# Nanobody variants against FK506-binding protein 1B

A tryptophan, the only one in the chain, sits on a helix at the heart of this site on fungal FK506-binding protein 1B. The strands and loops around it carry a mixture of aromatic, aliphatic and charged side chains.

Target sequence: MGLEKQTLRMGNGKDHPQPGDPVELNYTGYLYDESNPDHHKGKEFDSSKRRGPLKATIGAGDVIRGWDEGVRQMSLGEKAILTMSGEYAYGEKGFPGLIPPNASLVFEVELLKIKDHGLD

Starting nanobody: QLQLVETGGGLVKPGGSLRLSCVVSGFTFGNFVSAWVRQAPGKELEWVSSIKPDVNLIYYEDSVKGRFTISTDNAKNTLYLQMSSLKPEDTAVYYCARHNLLHVTGRYWGQGTQVTVSS

The predicted pose of the binder on its target:
């Protein structure tokens, strides 16, 4: 229970986002499905496919907690599975009609770019 | 700043219909879920319906299924709730909401519009 990262494709192993860094990410988000052997990927609820990479500031409370903590464990170019309990995602409230209360989530995430504060 | 304005509420007799509108203005992010929630007198907030068109998801709370229809008009940046076969238990203040799923600061609520269903 909590936050787990599983590397699917290694990044460069050297460049990690620091708190306050802007990043660019591709992702697909799924509800957790204990019965699915493919990384417990359940129903897809969100992805970057139609919109292009997500831009966010890491370690600054800009995104849900599981991303703030999980993406910091990734290196540039890494693709990983982030599996997280509801405390790291949408909590007891969930997101009505889309994310149940206390739902665990699975994200497939690819770290495409790390930029310093000067890019703000 | 993102702003949501609900309109279309009013007093209606049982069996009647209303169409609620919610106009969204300001800066928008791409991963929105749009929703209607309501609060009846003395009750907690109750989710009514949600729409996320980019993944073709529309959901309704069981008691409104078949009577209410949620939709959007992207050209007008407007969310709708078509309500029909209205019942006294539908009496509530109806709020529209728009949320970024991943960005914690992207949650926005309107001021609400009163719907009263009474003889």
């Amino acid at each position: 229970m909590g936050l787990e990262k599983q590397t699917l494709r290694m990044g460069n192993g050297k460049d990690h986002p620091q708190p306050g860094d802007p990043v660019e990410l591709n992702y697909t988000g799924y509800l957790y499905d204990e019965s699915n052997p493919d990384h417990h990927k359940g129903k897809e609820f969100d992805s970057s496919k139609r919109r292009g990479p997500l831009k966010a500031t890491i370690g600054a409370g800009d995104v849900i907690r599981g991303w703030d903590e999980g993406v910091r464990q990734m290196s540039l170019g890494e693709k990983a599975i982030l599996t997280m309990s509801g405390e790291y995602a949408y909590g007891e409230k969930g997101f009505p009609g889309l994310i149940p209360p206390n739902a665990s989530l699975v994200f497939e995430v690819e770290l495409l770019k790390i930029k310093d504060h000067g890019l703000d | 700043q993102l702003q949501l304005v609900e309109t279309g509420g009013g007093l209606v007799k049982p069996g009647g219909s209303l169409r609620l509108s919610c106009v969204v203005s300001g800066f928008t992010f791409g991963n929105f879920v749009s929703a209607w929630v309501r609060q009846a007198p003395g009750k907690e907030l109750e989710w009514v319906s949600s729409i996320k068109p980019d993944v073709n998801l529309i959901y309704y709370e069981d008691s409104v299924k078949g009577r209410f229809t949620i939709s959007t008009d992207n050209a007008k940046n407007t969310l709708y709730l078509q309500m029909s076969s209205l019942k006294p238990e539908d009496t509530a203040v109806y709020y529209c909401a728009r949320h970024n799923l991943l960005h914690v600061t992207g949650r926005y609520w309107g001021q609400g519009t009163q719907v009263t269903v009474s003889s």

All structures and binding outcomes here were estimated by computation, and none was measured. Residues are numbered sequentially along each chain, without an antibody scheme. Each design was made from, and compared with, the best one so far, called the reference.

1. The Y59F variant was predicted to bind about as tightly as the starting nanobody, which remained the reference. The mutation removed a hydroxyl from CDR2, but neither molecule could be placed reliably on the target, leaving no contacts to compare.

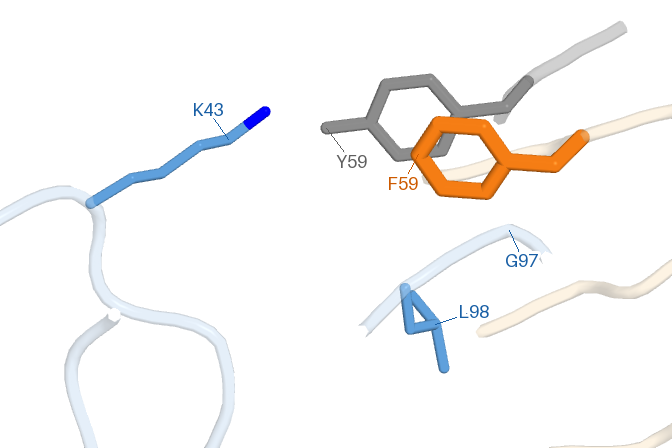
Y59F, with the old side chain in gray, the new one in orange, and target Lys43, Gly97 and Leu98 in blue. Dashes in these pictures mark polar contacts in a single prediction; the description keeps to bonds found in a majority of the models.

2. The calculation placed L102H, in CDR3, below the reference. The binding mode was uncertain with either residue, so I could only suspect that a polar ring suited this position less than a hydrocarbon side chain.

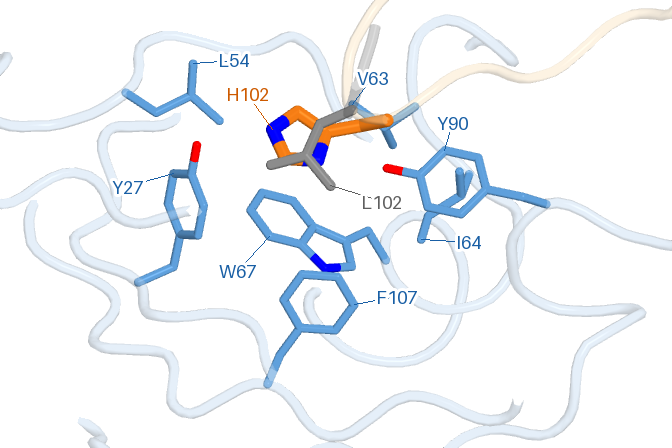
L102H with target Tyr27, Leu54, Val63, Ile64, Trp67, Tyr90 and Phe107.

3. In this binder, L102I boosted predicted binding and was carried forward. The complex now had a well-defined arrangement: binder Ile102 nestled among target Tyr27, Leu54, Val63, Trp67 and Phe107, and made a main-chain hydrogen bond with target Ile64. Leucine is equally large and similarly hydrophobic, so the difference probably lay in shape, with isoleucine branching closer to the backbone.

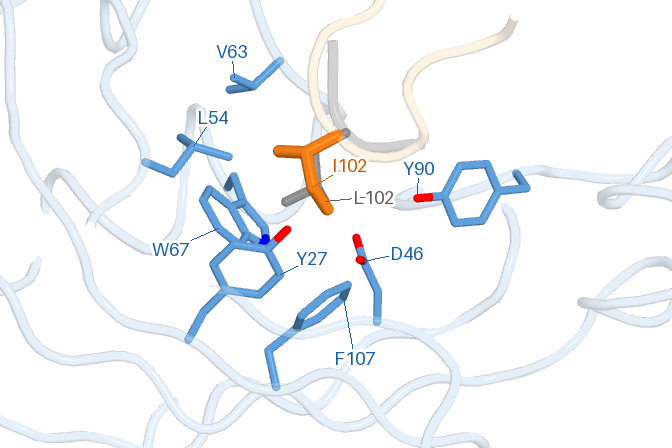
L102I with target Tyr27, Asp46, Leu54, Val63, Trp67, Tyr90 and Phe107.

4. Compared with the new reference, L101R produced far looser modelled binding. Leu101 of CDR3 had rested against target Phe45, Asp46, Phe95 and Leu98, its backbone hydrogen-bonded to target Tyr90. With arginine, no dependable placement emerged. Burying a charge on this largely nonpolar patch was presumably costly, despite the nearby aspartate.

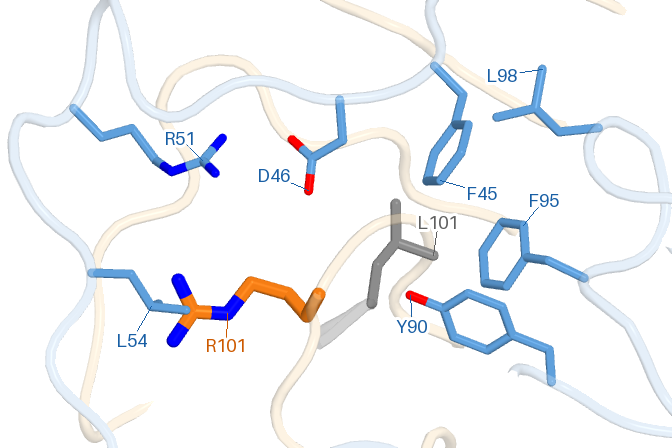
L101R with target Phe45, Asp46, Arg51, Leu54, Tyr90, Phe95 and Leu98.

5. The L101F variant was expected to bind less tightly than the reference. It too lost the defined arrangement seen with leucine. Hydrophobicity alone seemed insufficient, and a rigid ring may have fitted poorly between target Phe45 and Phe95.

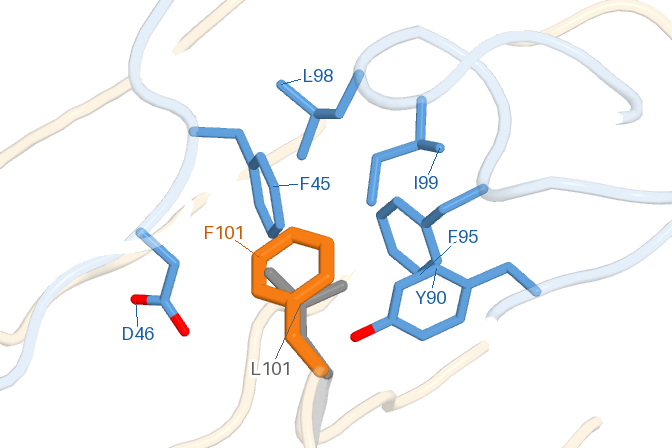
L101F with target Phe45, Asp46, Tyr90, Phe95, Leu98 and Ile99.

6. Modelling put K52N level with the reference, and it was not kept. Lys52 of CDR2 had formed a salt bridge with target Asp46, whereas asparagine hydrogen-bonded to that residue and to the backbone of target Phe45. Nearby contacts also shifted, including a new hydrogen bond from binder Asn31 to target Tyr27. Neutral polar contacts apparently made up for the ion pair.

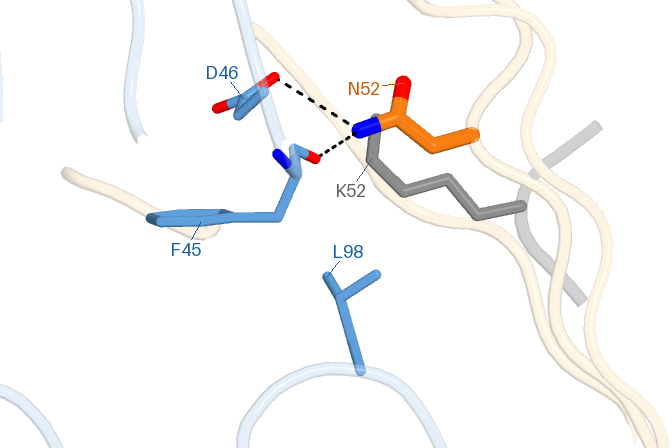
K52N with target Phe45, Asp46 and Leu98.

7. G30K+S50K reduced predicted binding. The backbone of Gly30 in CDR1 had hydrogen-bonded to target Arg51, while Ser50 in CDR2 had only grazed target Pro96. The double mutant's position on the target was unresolved. Positive charge near the arginine or crowding near the proline could have been responsible, but neither mutation was tried alone.

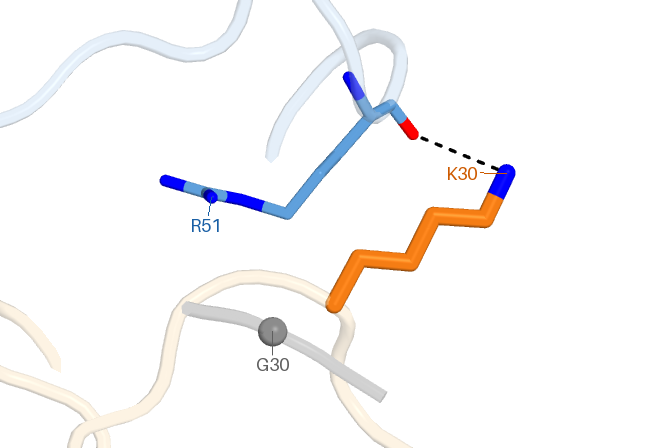
G30K with target Arg51.

8. Relative to the reference, I102W gave looser computed binding. The tryptophan retained the main-chain bond to target Ile64 and most of the pocket contacts, but lost target Phe107. Next door, binder His103 moved from target Leu54 toward Asp62, suggesting that the loop had to adjust around an oversized ring.

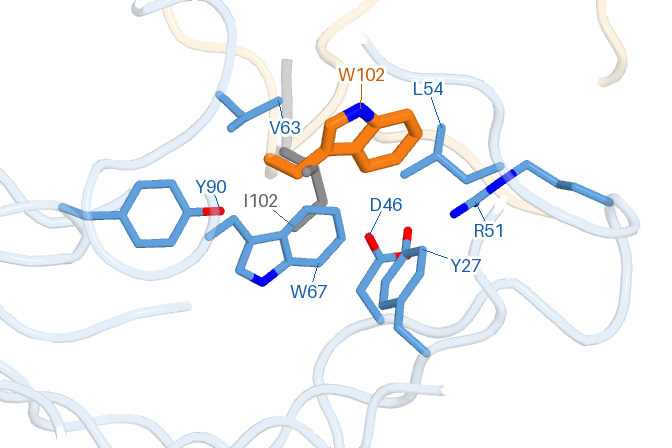
I102W with target Tyr27, Asp46, Arg51, Leu54, Val63, Trp67 and Tyr90.

9. The I102G variant was predicted to bind far less tightly than the reference. Without the side chain that had reached target Trp67 and its neighbours, the nanobody had no convincing binding mode. Glycine probably left the pocket empty and also made CDR3 floppier.

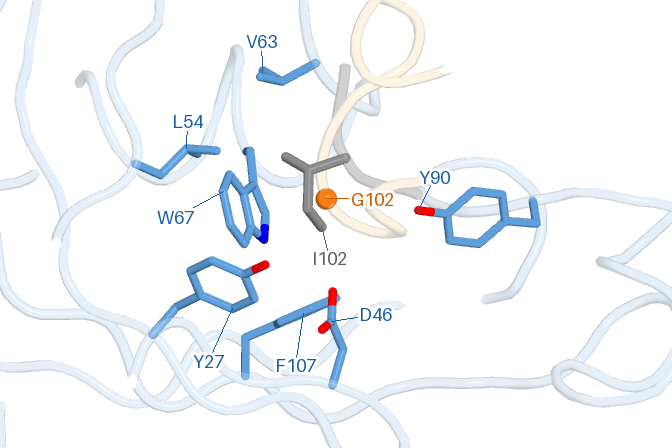
I102G with target Tyr27, Asp46, Leu54, Val63, Trp67, Tyr90 and Phe107.

10. The calculation ranked L57F above the reference, which it replaced. Both CDR2 side chains lay against target Gly97 and Leu98, but a flat ring may have covered the exposed backbone at the glycine better. Elsewhere, binder Asn31 took over from Gly30 in hydrogen-bonding to target Arg51, binder His103 gained packing against target Asp62, and binder Trp47 lost its packing against target Pro96.

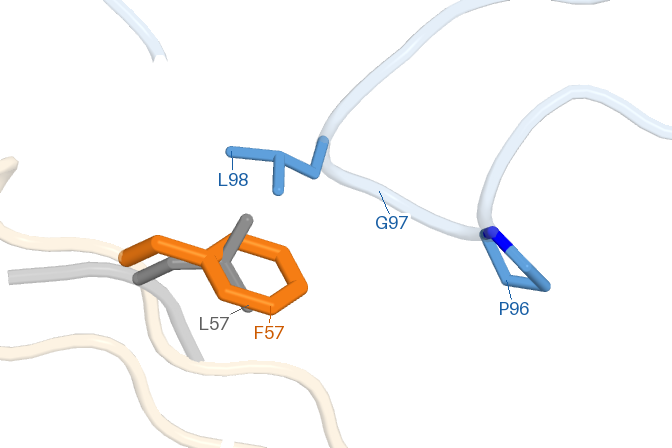
L57F with target Pro96, Gly97 and Leu98.

11. In this background, F57S reduced modelled binding. Serine made no lasting contact where the ring had covered target Gly97 and Leu98, and binder Tyr59 slid from target Pro96 to Gly97. CDR1 also lost contacts with target Arg51. A small polar residue was probably unable to reach and cover this loop.

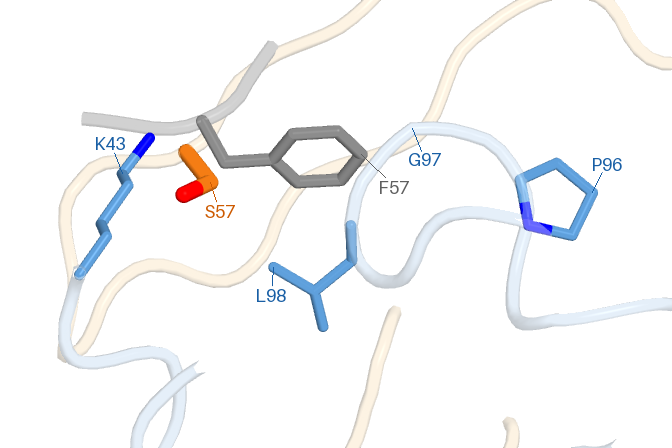
F57S with target Lys43, Pro96, Gly97 and Leu98.

12. Y59I, set against the reference, produced looser predicted binding. Binder Tyr59 had leaned on target Pro96, a favorable pairing of aromatic ring and proline, whereas the shorter isoleucine held no consistent contact. A new hydrogen bond from binder Lys52 to the backbone of target Phe45 apparently did not compensate.

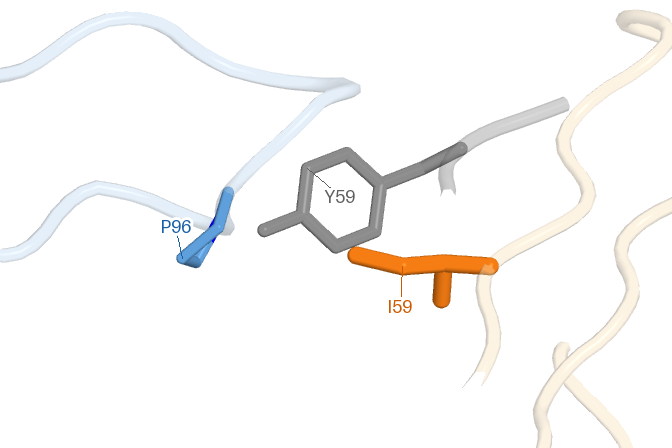
Y59I with target Pro96.

13. The Y59F+L101V variant was computed to bind less tightly than the reference. Binder Phe59 kept target Pro96 and added Gly97, while binder Val101 kept leucine's partners and added packing against target Tyr90, so these contacts did not explain the decline. Binder Lys52 did approach the like-charged target Arg51, a possible penalty that could not be assigned to either mutation.

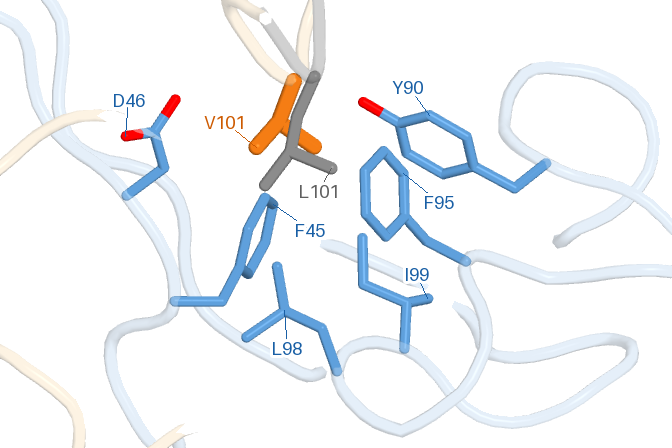
L101V with target Phe45, Asp46, Tyr90, Phe95, Leu98 and Ile99.

14. Modelling placed D54I+I102V below the reference. Position 54 in CDR2 had no persistent target contact with either side chain. Binder Val102 stayed in the pocket with its main-chain bond intact but no longer reached target Leu54. Incomplete filling was a plausible cause, although an indirect effect of D54I could not be excluded.

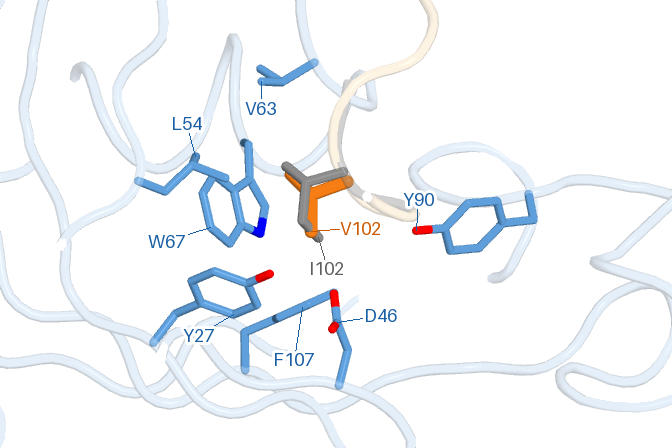
I102V with target Tyr27, Asp46, Leu54, Val63, Trp67, Tyr90 and Phe107.

15. F29Y boosted predicted binding, and this design became the reference. Phe29 in CDR1 had made no stable target contact, and tyrosine merely brushed target Lys55. Binder Leu101 gained packing against target Tyr90, while binder Asn31 lost its backbone bond to target Arg51 and binder His103 its packing against target Asp62. These changes offered no clear explanation.

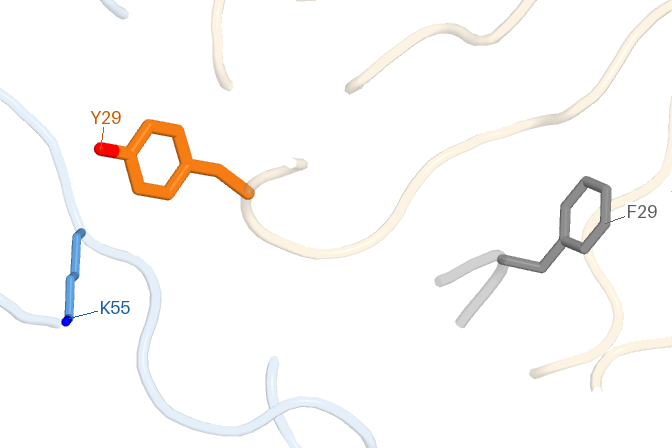
F29Y with target Lys55, the old binder superimposed on the new pose.

16. Compared with that reference, V33D+F57I produced far looser modelled binding. Val33 in CDR1 had sat against target Phe95, but aspartate gave this up and only skimmed target Arg51. Binder Ile57 made just glancing contact with target Lys43, Gly97 and Leu98. Weaker packing along the same target loop from both mutations probably outweighed a new salt bridge between binder Asp54 and target Arg51.

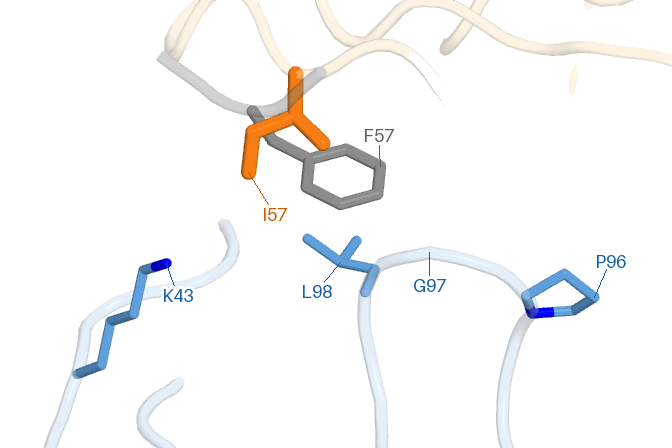
F57I with target Lys43, Pro96, Gly97 and Leu98.

17. The V33M+H103Q variant was predicted to bind more tightly than the reference, and both mutations were kept. Methionine preserved valine's contact with target Phe95. In CDR3, Gln103 retained histidine's hydrogen bond to the backbone of target Lys55 and traded contact with target Leu54 for packing and a hydrogen bond with target Asp62. Binder Thr105 also settled against that aspartate, while binder Leu101 lost contact with target Asp46. A better polar fit at the pocket's rim may have helped, but the two mutations were not separated.

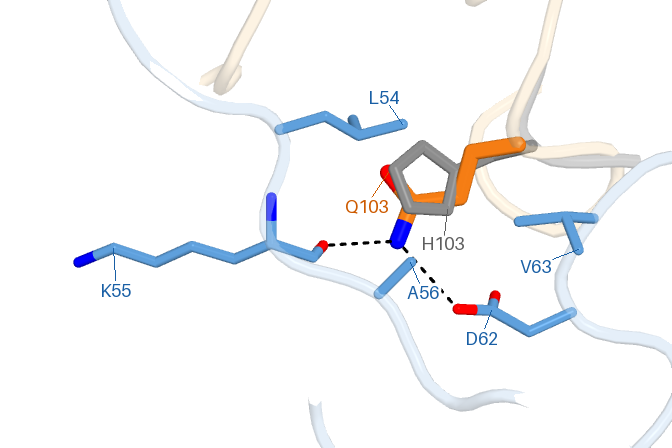
H103Q with target Leu54, Lys55, Ala56, Asp62 and Val63.

The best design overall was design 17, carrying F29Y+V33M+L57F+L102I+H103Q. It ranked far above the starting nanobody, and its interface was predicted with confidence.

Final sequence: QLQLVETGGGLVKPGGSLRLSCVVSGFTYGNFMSAWVRQAPGKELEWVSSIKPDVNFIYYEDSVKGRFTISTDNAKNTLYLQMSSLKPEDTAVYYCARHNLIQVTGRYWGQGTQVTVSS

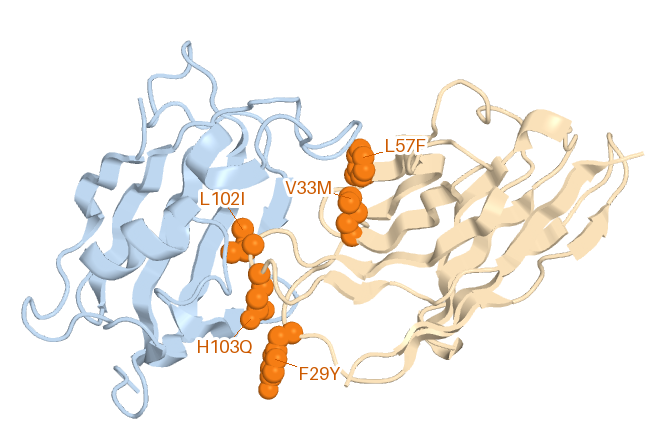
The whole final complex, with the target in pale blue, the binder in pale orange, and side chains that differ from the start as orange spheres.

The predictions favored, above all, a CDR3 shaped to the hydrophobic pocket around target Trp67. Isoleucine suited binder position 102 best, ahead of leucine, histidine, tryptophan and especially glycine. Position 101 preferred leucine against target Phe45, Tyr90 and Phe95, with phenylalanine worse and arginine much worse. Backbone hydrogen bonds from binder residues 101, 102 and 104 to target Tyr90, Ile64 and Asp62, respectively, accompanied this packing, and binder Gln103 and Thr105 supplied polar partners for target Asp62.

Along the target loop from Phe95 to Leu98, the models favored aromatic rings at binder positions 57 and 59 and, less certainly, a nonpolar residue at 33. Binder position 52 accepted lysine or asparagine opposite target Asp46, and tyrosine was preferred at binder position 29 for unclear reasons. The changes to avoid, on these predictions, were underfilling or overfilling the pocket, putting charge against the target's nonpolar patches, and shortening the side chains that covered the loop.